An arginine, with its long and positively charged side chain, sits in a loop of the target, a ketosteroid isomerase-related protein from Bradyrhizobium. It shares the site considered here with helical and strand residues, many of them hydrophobic.

The target sequence is: MPSHVDLAKLFLNILGSGNLSSLKDIFSEDIRIEYPGLRAVTGSGKVVLLLKRIFSQFETLRFEALDFIQDGEKLCVTWKNDGRLKTGDAFRNEGATVLHIKNGAIDYVSDYFKYDRKDTQP

The binder is a 114-residue nanobody, and the working design begins as: QVQLVESGGGLVQAGGSLRLSCAASGSSTRFLAEGWYRQAPGKQRELVAAIGIFGDINYADSVKGRFTLSRDNAKNTVYLQMNSLKPEDTAVYYCNVDDGTEYWGQGTQVTVSS

Predicted structure:
């Protein structure tokens, strides 16, 4: 049986893989996601679709998991990533993802980013 | 949900400038996409300029170098600065934002006279 740490690593690897449909295999039906600045989305189909729209903007993307802090069903994984947007721009961020894991499935995701998106000026 | 308030349209002579504004209010502070579309009479609605979730900006070829899209994060507002306007820029301009649900402004008329 995969550990909570194994599920968190798998989640991050899938986000960088370009094959996000496999997220349904590790999500609960009622999964809720809170992505910074967007309204919360509930339901595995809707969450997978949202994540596809977000991560399809990358030509390449790789996550490196750093620290894991676990308390019961809750796990916080810190990470850094690097990649390239389809526009050609280099991309790099660091952050933390809070997961709730019940019965071997992720049922909650909340992301926190160290750096904001590329700013545009008025 | 998300409410959009557009302003800045009007009548201008060719070669002139206008600045469109679209203020978004509601629970969302970040969007998958936000920007402007336009529709001229008898034509399909077309993209003018949009900002993606990571801040990269895409322009229609017909407006590159003349129009500039920008945003004020504090006001949650996007601006379209339209310079060197041509009669073919005449259209209704629509603000568009997407937070997982797509929202459209009411449209603002831009008329460029020769």
């Amino acid at each position: 049986m995969p550990s909570h740490v194994d599920l968190a690593k798998l989640f991050l690897n899938i986000l960088g893989s370009g094959n996000l449909s496999s997220l349904k295999d590790i999500f609960s039906e009622d999964i809720r996601i809170e992505y910074p600045g967007l309204r919360a989305v509930t339901g595995s189909g809707k969450v997978v679709l949202l994540l596809k729209r977000i991560f399809s903007q990358f030509e390449t993307l790789r996550f490196e998991a750093l620290d894991f802090i676990q308390d019961g069903e809750k796990l916080c994984v810190t990470w850094k990533n690097d990649g390239r947007l389809k526009t050609g721009d280099a991309f790099r961020n660091e952050g933390a993802t809070v997961l709730h894991i019940k019965n071997g499935a992720i049922d909650y995701v909340s992301d926190y980013f160290k750096y904001d998106r590329k700013d545009t000026q008025p | 949900q998300v409410q959009l308030v557009e302003s800045g349209g009007g009548l201008v002579q060719a070669g002139g400038s206008l600045r469109l504004s679209c203020a978004a209010s509601g629970s969302s502070t970040r969007f998958l996409a936000e920007g402007w579309y336009r529709q001229a009479p008898g034509k399909q609605r077309e993209l003018v300029a949009a900002i993606g979730i990571f801040g990269d900006i895409n322009y229609a070829d017909s407006v590159k170098g003349r129009f500039t899209l920008s945003r004020d994060n504090a006001k949650n507002t996007v601006y379209l600065q339209m310079n060197s306007l041509k009669p073919e820029d005449t259209a209704v301009y629509y603000c568009n934002v997407d937070d997982g649900t797509e929202y459209w402004g009411q449209g603002t008329q831009v008329t460029v006279s020769s």

All structures and outcomes here come from computation, not from experimental measurement.

The T29Q+D99G form of the binder is predicted to grip the target less tightly than the working design. It lengthens a polar side chain in CDR1 and removes a negative charge from CDR3. Neither design can be placed reliably on the target, and the effects of the two replacements cannot be separated.

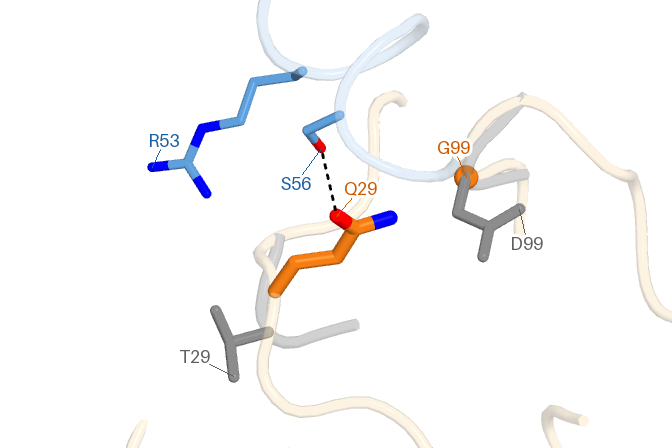
T29Q+D99G near target Arg53 and Ser56, with the old binder laid onto the new pose, old side chains in gray, new ones in orange and target residues in blue. Dashes in these pictures mark polar contacts in a single prediction; the text counts only contacts that most of the models share.

The G100T mutant shows essentially unchanged binding in the model and is not retained. Threonine puts a small, branched, polar side chain in place of a flexible CDR3 glycine, but the binding geometry remains uncertain.

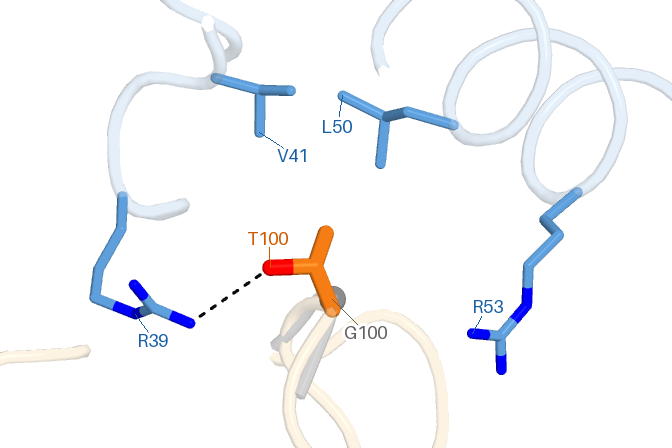
G100T with target Arg39, Val41, Leu50 and Arg53.

The I53N mutant's affinity is expected to sink below that of the working design. An amide replaces a hydrocarbon side chain of similar size in CDR2, which suggests a preference for hydrophobic character, although no dependable contacts confirm this.

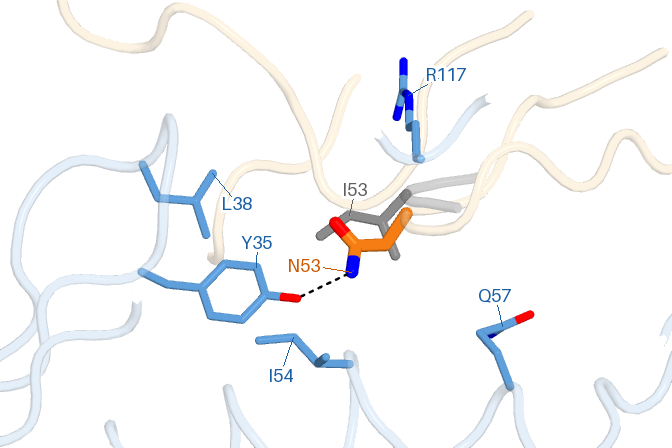
I53N with target Tyr35, Leu38, Ile54 and Gln57.

When F54D+G100E is modeled, the complex is destabilized. CDR2 loses an aromatic ring, and both CDR2 and CDR3 acquire a carboxylate, which is costly to bury. With the pose unresolved, either replacement could be responsible.

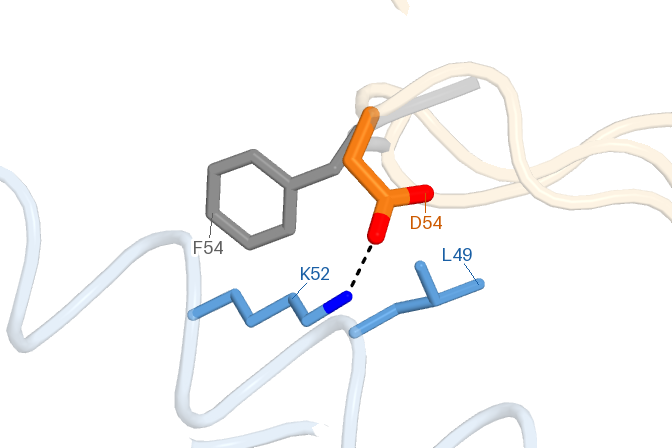
F54D near target Leu49 and Lys52, with the old binder laid onto the new pose.

The D98F form is predicted to hold the target less tightly. A bulky ring replaces a short acidic side chain in CDR3, so the cost may lie in lost charge or added volume; neither structure is certain enough to decide.

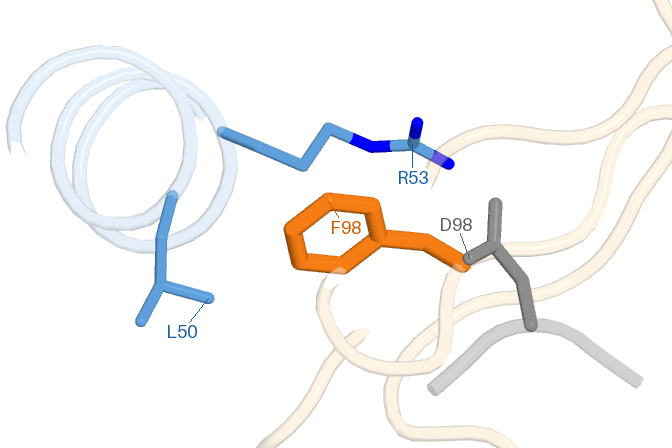
D98F with target Leu50 and Arg53.

The I57Y mutant shows poorer computed binding. Tyrosine is larger and more polar than this CDR2 isoleucine and may be harder to accommodate, an inference from chemistry alone.

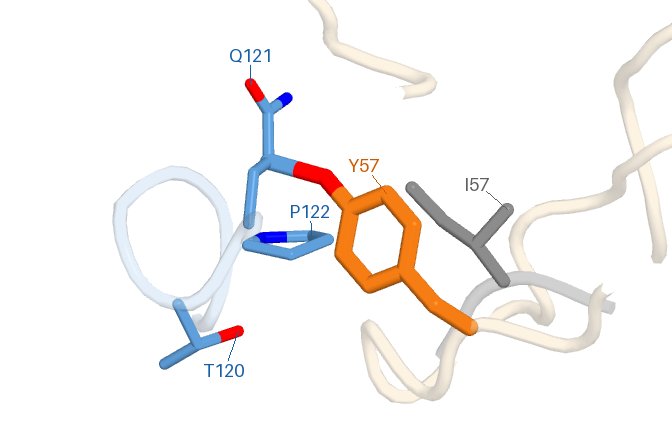
I57Y with target Thr120, Gln121 and Pro122.

The predicted affinity of I51F+G100Q falls below that of the working design. The pair enlarges a hydrophobic residue in CDR2 and adds an amide to CDR3. No trustworthy pose emerges to account for the loss.

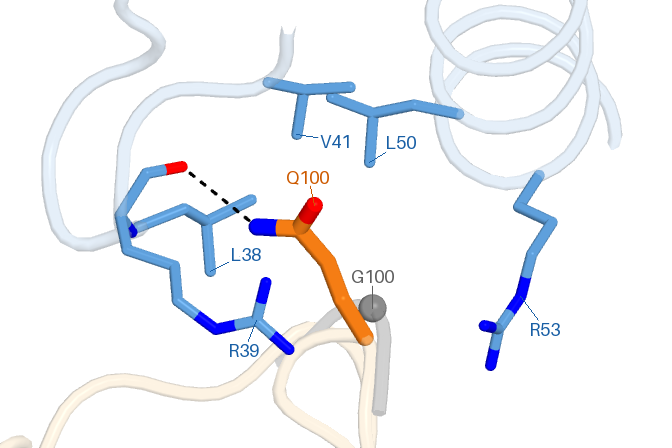
G100Q with target Leu38, Arg39, Val41, Leu50 and Arg53.

Modeling G100V leaves the stability of the complex about the same. Whereas the glycine has no reliable placement, binder Val100 rests against the target's helical Leu50. This hydrophobic pairing is chemically reasonable but brings no clear advantage, and the working design stays as it is.

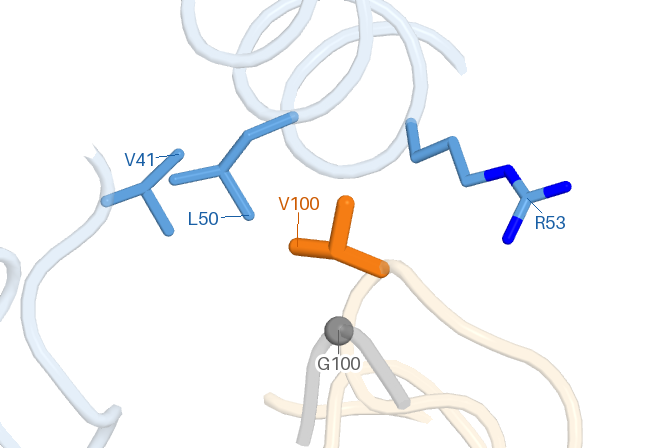
G100V with target Val41, Leu50 and Arg53.

The F54Y form is expected to grip the target less firmly. The only addition is a hydroxyl on the CDR2 ring, so this position may tolerate extra polarity or length poorly, though the ring's partners remain undefined.

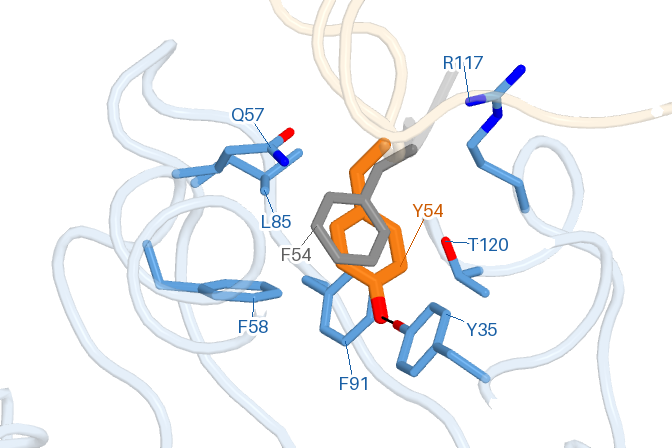
F54Y with target Tyr35, Gln57, Phe58, Leu85 and Phe91.

The G52D mutant shows weaker predicted binding. Aspartate adds charge and bulk to CDR2 while restricting its backbone. Any of these could matter, and there are no credible contacts to distinguish them.

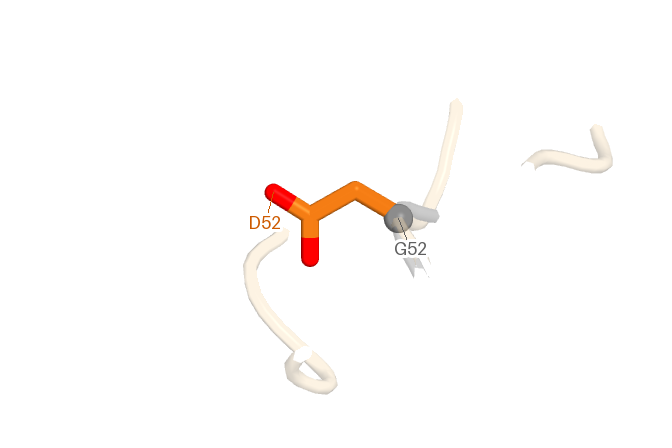
G52D, with the old binder laid onto the new pose and no target residue close enough to be drawn.

The Y103K mutant's computed affinity stays roughly level with that of the working design. Exchanging an aromatic CDR3 residue for a flexible, positive one seems to matter little while the binder's placement is unsettled, and the replacement is not kept.

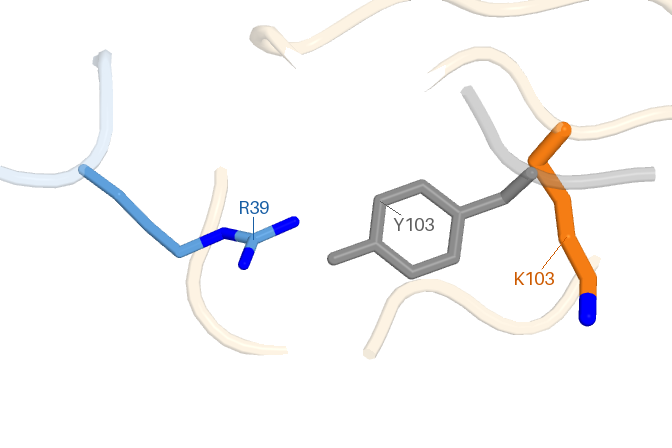
Y103K with target Arg39.

When F54L is modeled, the complex loses stability. Leucine preserves hydrophobicity in CDR2 but lacks a broad, flat ring. Together with F54Y, this suggests that both the shape and the nonpolar character of phenylalanine matter, although the pose is again unreliable.

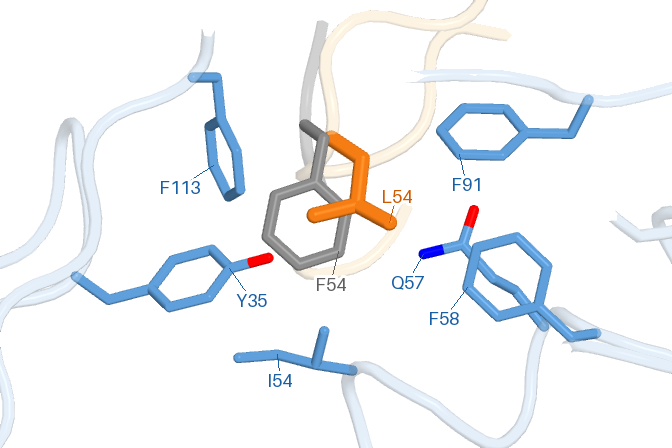
F54L near target Tyr35, Ile54, Phe58 and Phe91, with the old binder laid onto the new pose.

The D56Q form is predicted to grip the target more tightly. The starting design has no assignable contacts, but binder Gln56, in CDR2, now hydrogen bonds to target Gln57 and lies against target Leu85 and Thr87. A longer, neutral side chain plausibly suits this partly hydrophobic patch better than a carboxylate, since it can hydrogen bond without burying a charge. This mutant becomes the working design.

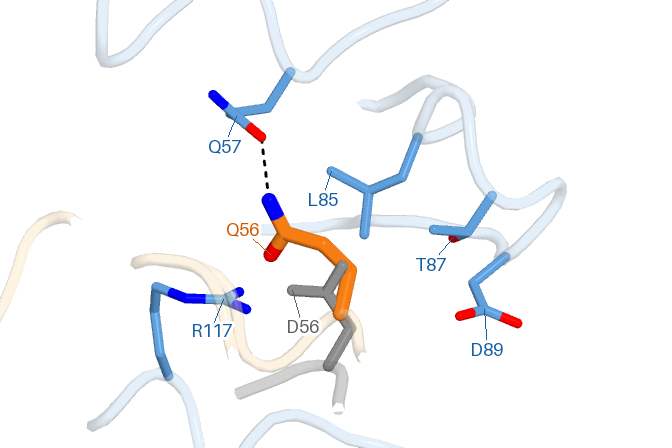
D56Q with target Gln57, Leu85, Thr87 and Asp89.

The D99Y mutant shows far poorer binding in the model. In the working design, CDR3 Asp99 forms a salt bridge with Arg39, in a loop of the target. Tyrosine cannot supply that negative charge, and the mutant no longer has a well-defined pose, which suggests that the ion pair helps anchor the binder. Asp99 is retained.

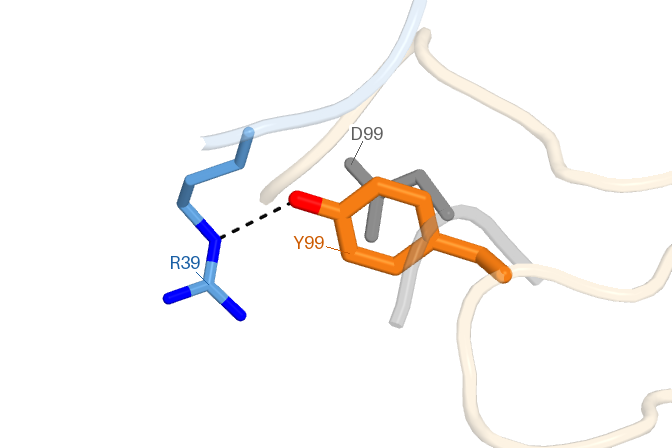
D99Y with target Arg39.

The I53L mutant's affinity is predicted to rise above that of the working design. Binder Ile53 contacts target Tyr35, Leu38 and Ile54; leucine keeps Tyr35 and Ile54, gives up Leu38, and adds a backbone hydrogen bond to target Gln57. Elsewhere, binder Ser28 gains a hydrogen bond to target Arg39, and binder Leu32 a backbone hydrogen bond to target Gln57. Moving the side-chain branch away from the backbone may let CDR2 and CDR1 settle better while preserving the hydrophobicity that asparagine lacks. I53L is carried forward with D56Q.

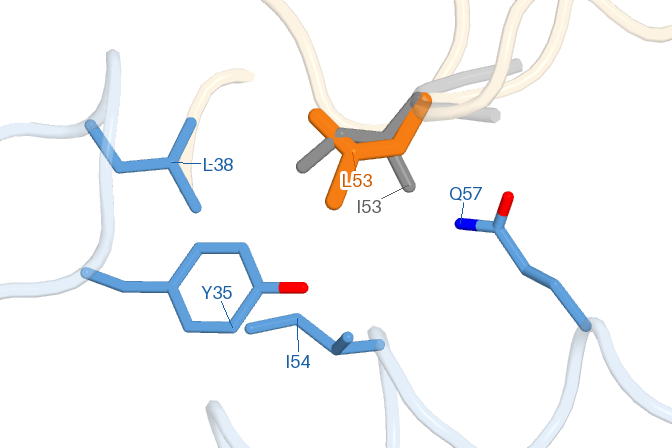
I53L with target Tyr35, Leu38, Ile54 and Gln57.

When T29Y is modeled, the complex is stabilized. Thr29 in CDR1 makes no consistent contact, whereas tyrosine reaches target Leu38 and Arg39, whose hydrocarbon portions can support an aromatic ring. Binder Arg30 also gains a main-chain hydrogen bond with the backbone of target Gly37. These gains apparently outweigh two losses: the bond from binder Ser28 to target Arg39, and the contact of binder Leu32 with target Arg53. T29Y joins the working design.

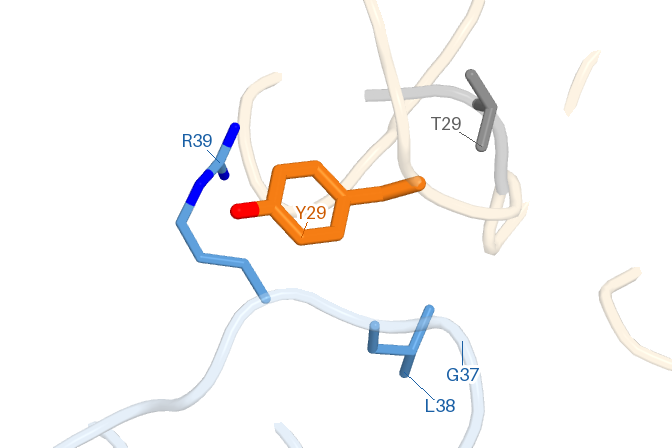
T29Y with target Gly37, Leu38 and Arg39.

The G100F+T101P form is expected to hold the target more tightly. In CDR3, Gly100 only grazes target Arg39 and Arg53, while phenylalanine spreads across target Val41, Leu49, Leu50 and Arg53. Binder position 101 stays peripheral, brushing target Arg39 as threonine and Arg53 as proline. Binder Leu32 and Leu53 both gain contact with target Leu38, and Leu32 again meets target Arg53. The ring may cover hydrophobic surface beyond the reach of valine or threonine, and proline may stiffen the loop, but neither replacement is tested alone. Both are kept.

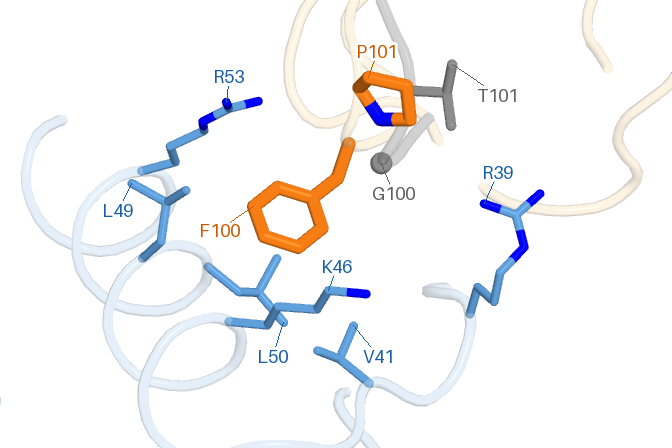
G100F+T101P with target Arg39, Val41, Leu49, Leu50 and Arg53.

The best design overall is T29Y+I53L+D56Q+G100F+T101P, which is predicted to bind far better than the starting nanobody and has a confidently modeled interface.

Its sequence is: QVQLVESGGGLVQAGGSLRLSCAASGSSYRFLAEGWYRQAPGKQRELVAAIGLFGQINYADSVKGRFTLSRDNAKNTVYLQMNSLKPEDTAVYYCNVDDFPEYWGQGTQVTVSS

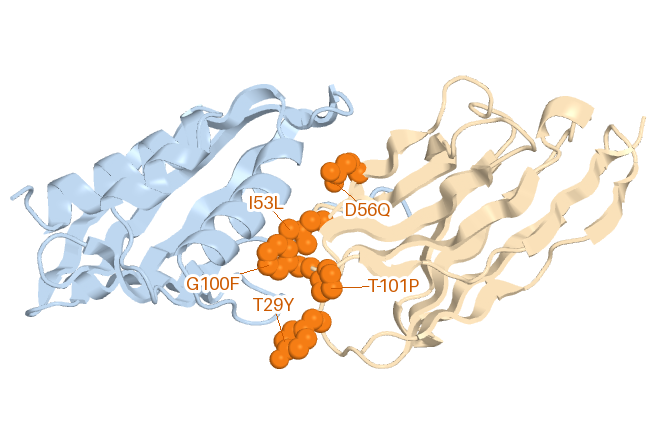
The whole final complex, with the target in pale blue, the binder in pale orange and the side chains that differ from the start as orange spheres.

For this target, the predictions favor a broad hydrophobic contact supported by specific polar bonds. In CDR2, Leu53 supplies an aliphatic side chain for target Tyr35, Leu38 and Ile54, while Phe54 sets a nonpolar ring among target Ile54, Gln57, Phe58, Leu85 and Phe91. Binder Ile57 rests against target Gln121. A neutral amide suits binder position 56, which joins the backbones of binder Leu32 and Leu53 in hydrogen bonding to target Gln57.

In CDR1, the favored arrangement has aromatic Tyr29 and the backbone of Arg30 on the target loop from Gly37 to Arg39, with hydrophobic Leu32 spanning loop and helix. In CDR3, acidic Asp98 and Asp99 form salt bridges with target Arg53 and Arg39 respectively, followed by Phe100 and Pro101, which are supported only as a pair. The predictions argue against trading either aspartate for an aromatic residue, putting asparagine at binder position 53, or replacing Phe54 even with tyrosine or leucine. On the evidence of the starting design, aspartate at binder position 52 and tyrosine at 57 are also best avoided.